# Reshaping a nanobody against a Mu transposase C-terminal domain-containing protein

Target, from Escherichia coli: MANLTGRLRTAPEELVRINLLPHESATVSELGIRLFGCFYTCQEAIREGWFHRGQGRRPTGVTVAYDPRSADHIYLRPSNSLKDYWVCDLADRSRRFRGMTFWDVWLLSREERRSDTNA

Starting nanobody: DVQLVESGGGLVQPGGSLRLSCAASESAFSNGSMAWYRQGPGEQRELVAVIHGLPITNYADSVKGRFTISRDNAKNMVYLLMSNLRPEDTAVYYCNRIGARPWGQGTQVTVSS

The predicted pose of the binder on its target:
């Protein structure tokens, strides 16, 4: 008798969840993949040489999915395909955002990245 | 670039209600997060509410329980239902895709007795 119930929550279910998350454009530089002022890396992007200065392999922008409840990870769509994703983690330079929601990040980014020139 | 048109603002008494609308000129393929911001006189623009591709929402503490954000993806519309309005809610209200740069003209909400 096949174990059908315990195996139905595998990689396909996670892919479906990620495809339903909000998607956004992120920029890529030698500092990492930047989304909402947070920097991310992943082994796949490192192997592709995206973070080397002066390399022609870096894309100008990428599509990422993000879970608003946690800024710890983003899910990069490497070909804009809904069949593939790379799990990216906060880079060390963005470690202060660990454990935050993206709501927390959005609130903090106003205080940390903008002067109060409109006051 | 997404073109954004906010509407539905006006003058209302304290305790009153308004519904703001945001028409986007382009539908989001990824169902990105849409937000309402507000800017009071002499203040910085602040985040008020966000609605995500899943029916997940976030609200600033000052508006929780009084404001409701919603969206209609088929019409490229985002709404903000504001209830039990207070004078401190007086501001120009803007909608945008979270993190996006070009702002619309906004819609003025004035809460005055």
């Amino acid at each position: 008798m096949a174990n059908l119930t315990g195996r139905l929550r595998t990689a396909p279910e996670e892919l479906v969840r990620i495809n339903l998350l909000p998607h956004e454009s992120a920029t890529v530089s030698e500092l990492g993949i930047r989304l909402f002022g947070c920097f991310y890396t992943c082994q796949e992007a490192i192997r592709e040489g995206w973070f080397h200065r002066g390399q022609g392999r870096r894309p100008t922008g990428v599509t990422v999915a993000y879970d608003p409840r946690s800024a710890d990870h983003i899910y990069l769509r490497p070909s804009n395909s809904l069949k593939d994703y790379w799990v990216c983690d906060l880079a060390d330079r963005s470690r202060r955002f660990r454990g935050m929601t993206f709501w927390d990040v959005w609130l903090l980014s106003r205080e940390e990245r903008r002067s109060d020139t409109n006051a | 670039d997404v073109q954004l048109v906010e509407s539905g603002g006006g003058l209302v008494q304290p305790g009153g209600s308004l519904r703001l609308s945001c028409a986007a000129s382009e539908s989001a393929f990824s169902n990105g997060s849409m937000a309402w911001y507000r800017q009071g006189p002499g203040e910085q623009r602040e985040l008020v509410a966000v609605i995500h591709g899943l029916p997940i929402t976030n609200y600033a503490d000052s508006v929780k329980g009084r404001f409701t954000i919603s969206r209609d993806n088929a019409k490229n519309m985002v709404y903000l239902l504001m209830s039990n309005l207070r004078p401190e809610d007086t501001a120009v209200y803007y909608c945008n895709r979270i993190g996006a740069r070009p702002w619309g003209q906004g819609t003025q909400v004035t809460v005055s007795s």

The site combined a helical stretch of the target, bearing F102, W103 and W106, with strand residues H23 and E24 and loop residues F36, Y66, P68 and R69. The nanobody met it with all three CDRs and with framework L47, which lay against W103 and W106.

All structures and binding changes described here were predicted, not measured. Numbering is sequential along each chain, without antibody conventions. Substitutions always refer to the binder, and each mutant was compared with the template, the best design up to that point.

## Y59H + R97P

In CDR3, R97 formed a salt bridge with target E24 and a hydrogen bond to the H23 backbone, while Y59 in CDR2 grazed target W103. Following these substitutions, the nanobody was predicted to bind more weakly. It could not be placed reliably, plausibly because proline can make neither of arginine's polar interactions.

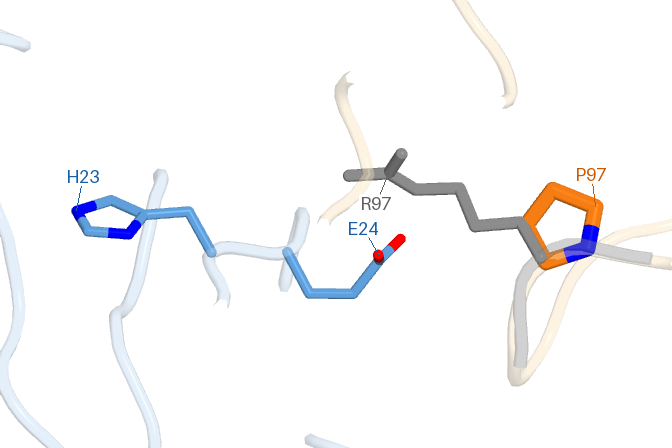
R97P laid onto the earlier pose near H23 and E24, with the old side chain gray, the new one orange and target residues blue. Here and below, any dashes link polar atoms that lie close in one sampled model; the discussion ignores those that don't recur across predictions.

## H52T + R97H

H52 in CDR2 rested against target P68 and W106, and R97 paired with E24. Carrying both substitutions, the mutant was probably a weaker binder than the template. Its pose was uncertain, but threonine offers less surface than a ring, and histidine is shorter than arginine and mostly uncharged.

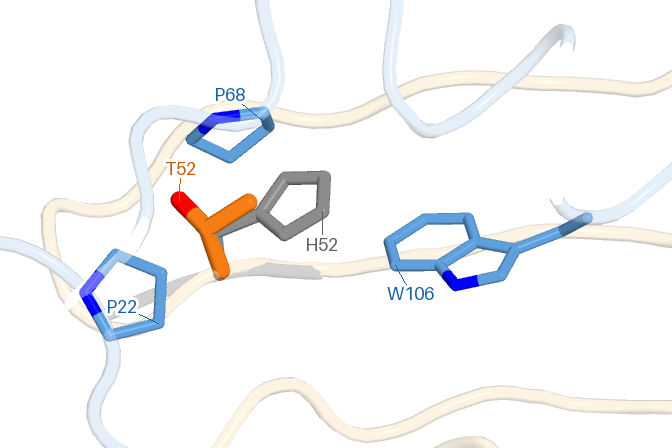
H52T laid onto the earlier pose near target P22, P68 and W106.

## L54I + I56W

Within CDR2, L54 touched target L20 and I56 brushed R69. The pair made for a worse binder in the prediction. No dependable pose emerged to show whether the altered branching or the bulky indole was responsible.

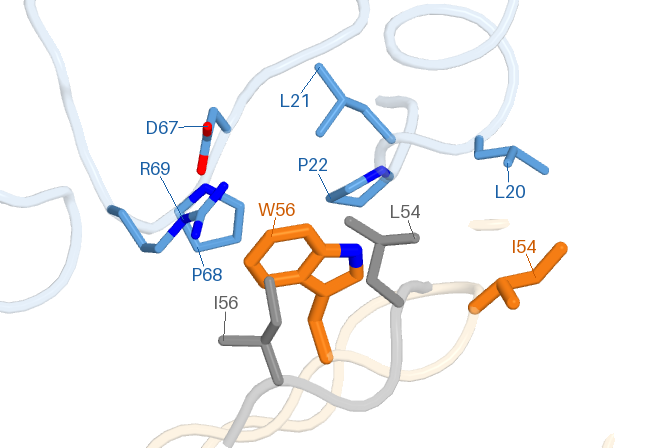
L54I and I56W near target L20, P68 and R69.

## H52F + I56Y + G99Q

H52 lay against target P68 and W106, I56 just reached R69, and G99 in CDR3 had no lasting partner. Here predicted binding improved greatly, and the mutant became the template.

The nanobody shifted, losing the hydrogen bond from its S33 to target Y66. F52 now contacted P22 and Y66 as well as P68 and W106, Y56 settled against P68 and R69, and Q99 hydrogen-bonded to target S109. Aromatic rings suit a surface of prolines and other rings, although no single substitution could be credited.

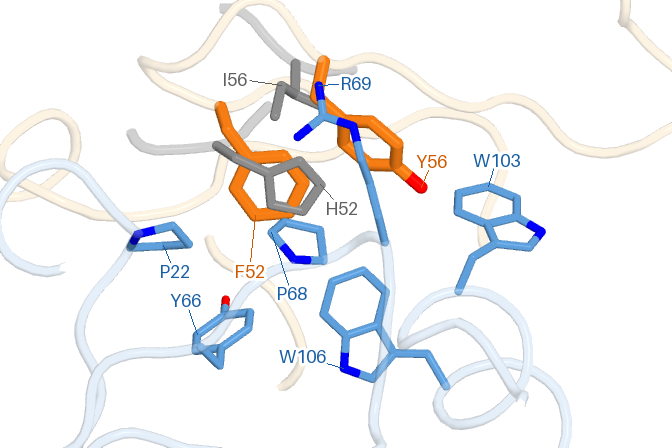
H52F and I56Y among target P22, Y66, P68, R69 and W106.

## S33A + I98P

S33 in CDR1 now only skimmed target Y66, while I98 in CDR3 leaned on F36 and W106. This mutant showed a gain in computed affinity and became the template.

The pose moved again. A33 contacted F36 and hydrogen-bonded to E24 through its backbone, and P98 kept the isoleucine's partners. Binder N31 lost its backbone bond to H23, and L54 left L20. F52 gave up P22 but now touched F36 and F102 too. The compact side chains may have let the loops sit closer to the aromatic patch.

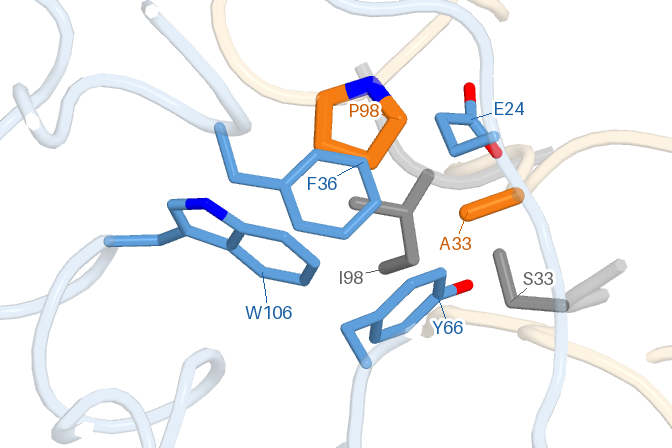
S33A and I98P near target E24, F36, Y66 and W106.

## F52E + Y56F + Q99L

F52 nestled among target F36, Y66, P68, F102 and W106, Y56 touched P68, and Q99 now lay on F36 and W106. With these changes, the nanobody was expected to bind far more weakly.

E52 retained only P68 and W106, F56 moved to R69, and L99 added S109. In the shifted pose, A33 lost E24 and F36, and P98 also left F36. A carboxylate in such nonpolar surroundings was a likely liability.

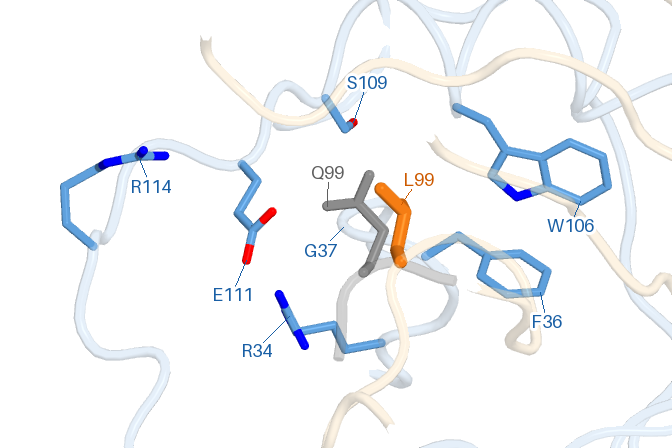
Q99L near target F36, W106 and S109.

## Y56I + Q99L

Y56 covered target P68, and Q99 touched F36 and W106. This mutant was probably a weaker binder than the template. I56 scarcely reached P68, whereas L99 kept its partners and added S109 and E111. Losing the ring contact may have hurt, as may putting leucine beside polar residues.

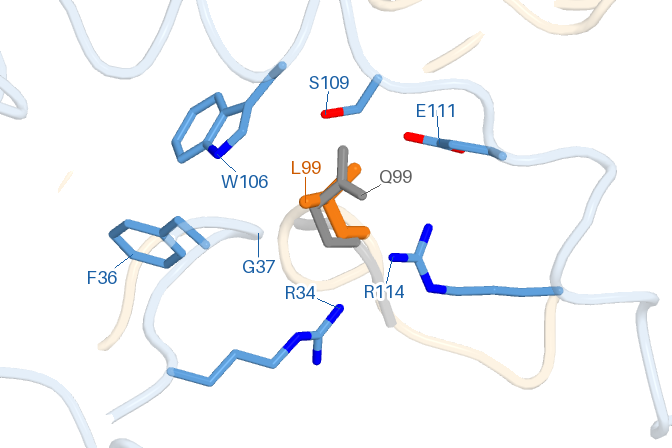
Q99L near target F36, W106, S109 and E111.

## N31G + G32F + P98T

In CDR1, N31 and G32 made glancing contact with target H23 and E24 respectively, while P98 sat against F36 and W106. The combination made for a far worse binder in the model. No pose was trustworthy, though exchanging glycines and a proline could have disturbed both loops.

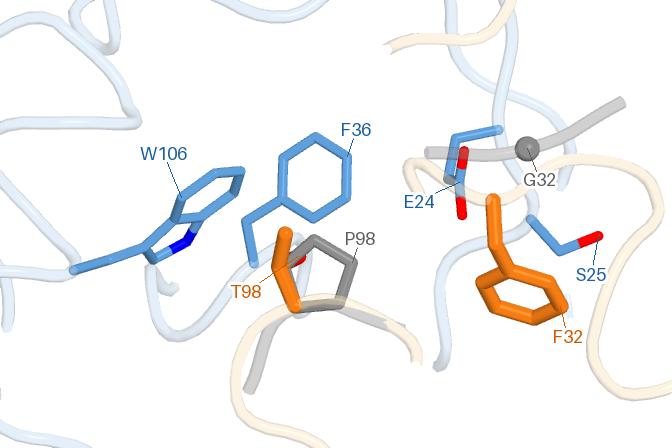
G32F and P98T laid onto the earlier pose near target E24, F36 and W106.

## G32H + F52V

G32 lay at the edge of target E24, and F52 occupied the aromatic patch. Predicted binding was essentially unaffected, so the template stayed.

H32 rested against E24 and hydrogen-bonded to it and to the H23 backbone, and N31 regained its backbone bond to H23. Meanwhile V52 touched only P22 and P68, A33 lost E24 and F36, and P98 lost F36. New polar bonds along the strand apparently offset the lost packing.

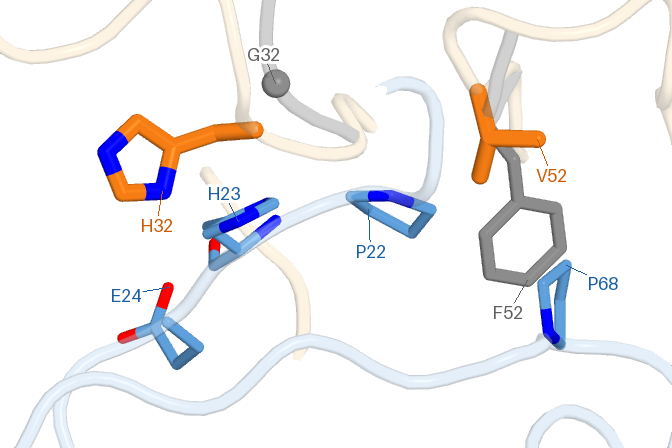
G32H and F52V near target P22, H23, E24 and P68, with the old binder laid onto the new pose.

## A33K + N58F

A33 touched target F36 and bonded to E24, and N58 in CDR2 lay against W103. The result was a large loss in predicted affinity. With no reliable pose, I could only suspect that one or both larger side chains lacked room.

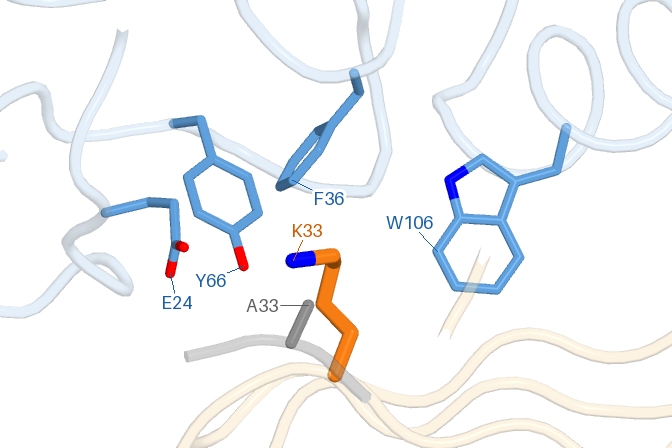
A33K near target E24, F36, Y66 and W106.

## Q99L + R101G

Q99 contacted target F36 and W106, while R101 in CDR3 had no consistent partner. After these substitutions, the nanobody was predicted to bind much more weakly. L99 added S109, G101 stayed clear of the target, and binder Y37 reached target R110. These contacts did not explain the drop.

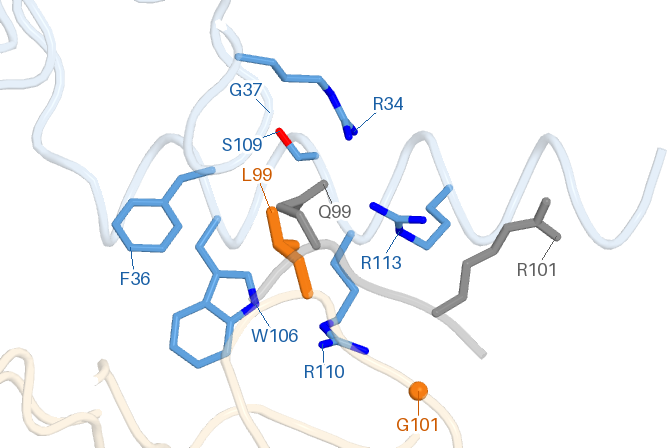
Q99L and R101G near target F36, W106, S109 and R110.

## G32D + F52W + Y59W

G32 and Y59 were marginal contacts of target E24 and W103 respectively, while F52 sat among the target's rings. Carrying all three changes, the mutant was probably a far weaker binder.

The pose shifted, and W52 picked up W103 but lost F36 and W106. A33 lost E24 and F36, and Q99 left W106. D32 only brushed H23, and W59 stayed peripheral. The indole may have been too large, and aspartate may have been unwelcome near E24.

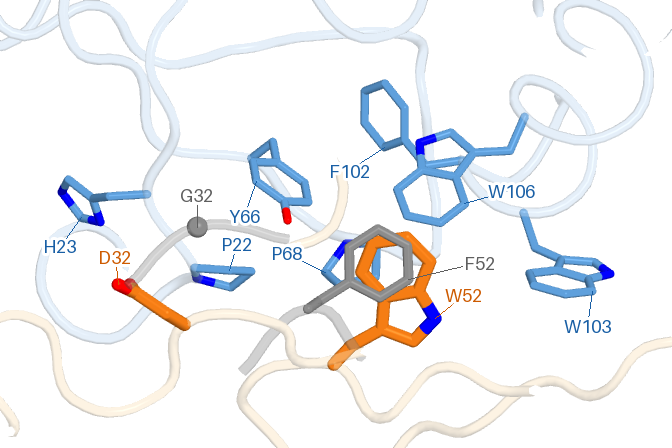
G32D and F52W near target H23, Y66, P68, F102 and W103.

## G32S + R101K

G32 grazed target E24, and R101 made no persistent contact. The pair left the binder about unchanged in the prediction and was not carried forward. Neither new residue altered those contacts, consistent with one staying small and the other positive.

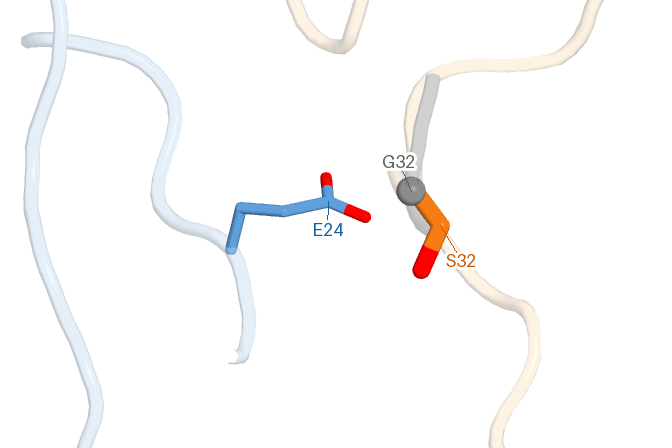
G32S beside target E24.

## Y59K + R101L

Y59 skimmed target W103, and R101 had no regular partner. Computed binding suffered badly. K59 and L101 engaged the target no differently, so the contacts gave no explanation. An effect on the nanobody's own conformation was possible.

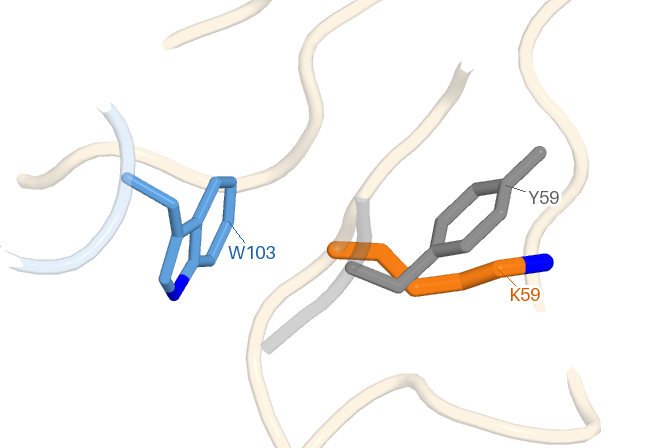
Y59K beside target W103.

## R97A + P98E

R97 held the salt bridge to target E24, and P98 touched F36 and W106. The mutant showed a loss in modelled affinity. A97 only brushed W106, and E98 brought a negative charge close to E24. Binder A35 gained W106, but Q99 lost F36. Trading attraction for repulsion was the likeliest cause.

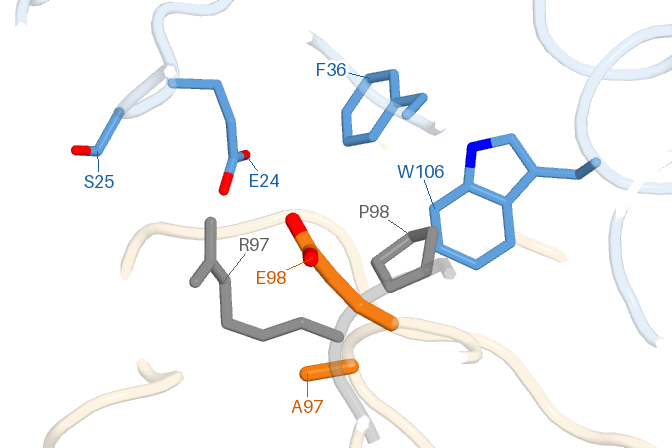
R97A and P98E near target E24, F36 and W106.

## A28I + P55S

Neither A28 in CDR1 nor P55 in CDR2 had a stable contact with the target. Following these substitutions, the nanobody was predicted to bind more strongly, and this became the template. The new residues also stayed off the target, leaving the gain unexplained, though loop conformation may have contributed.

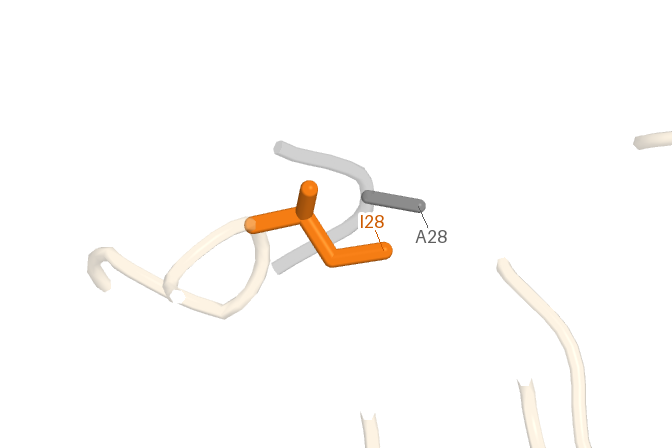
A28I, with no target residue close enough to be drawn.

## G32I + F52R

G32 bordered target E24, and F52 contacted F36, Y66, P68, F102 and W106. This mutant was probably a far weaker binder than the template. It had no credible pose, but burying arginine's charge among those rings would be expected to be costly.

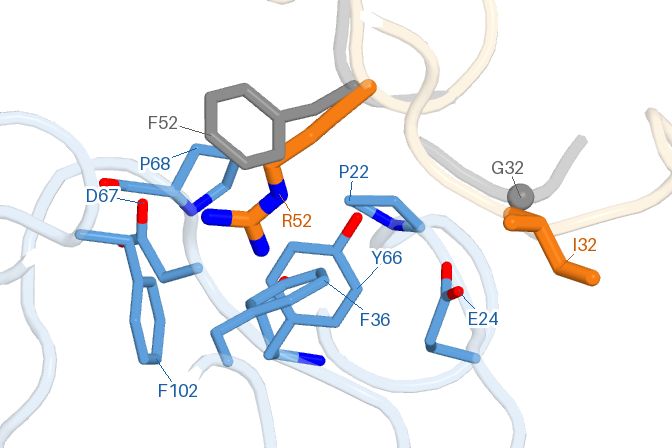
G32I and F52R laid onto the earlier pose near target E24, F36, Y66, P68 and F102.

## The resulting design

The best design carried A28I + S33A + H52F + P55S + I56Y + I98P + G99Q. It was predicted to bind far better than the starting nanobody, with a confidently modelled interface.

Final sequence: DVQLVESGGGLVQPGGSLRLSCAASESIFSNGAMAWYRQGPGEQRELVAVIFGLSYTNYADSVKGRFTISRDNAKNMVYLLMSNLRPEDTAVYYCNRPQARPWGQGTQVTVSS

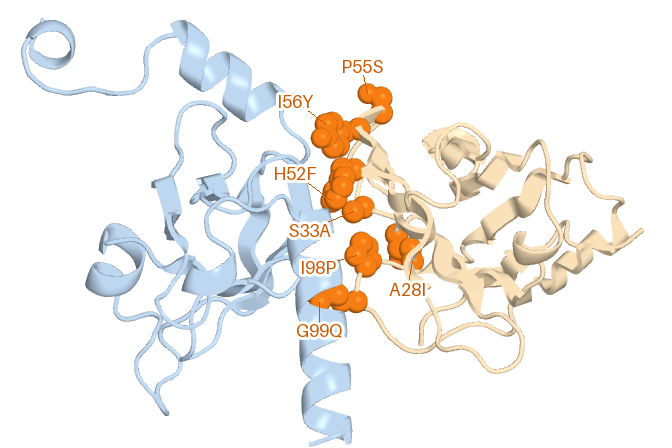
The final complex, with the target pale blue, the binder pale orange and side chains that differ from the start as orange spheres.

## What this target wants

The predictions favored covering the target's aromatic patch with uncharged side chains. Binder L47 and V50 lay on W103 and W106, N58 on W103, and P98 and Q99 on W106. Phenylalanine at 52 spanned F36, Y66, P68, F102 and W106, while tyrosine at 56 covered P68 and R69. Valine at 52 held level in a mutant where H32 supplied new hydrogen bonds.

At the polar edge, they favored arginine at 97 to pair with target E24, and a small residue at 33 whose backbone could bond to E24. The backbone of framework R45 also bonded to target R110.

They disfavored charge or tryptophan at 52, acidic residues near E24, and enlarging 33 and 58 together. Every mutant that replaced Y59, put leucine at 99 or removed the positive charge at 101 also had lower predicted affinity. Since substitutions always came in groups, these preferences remain inferences.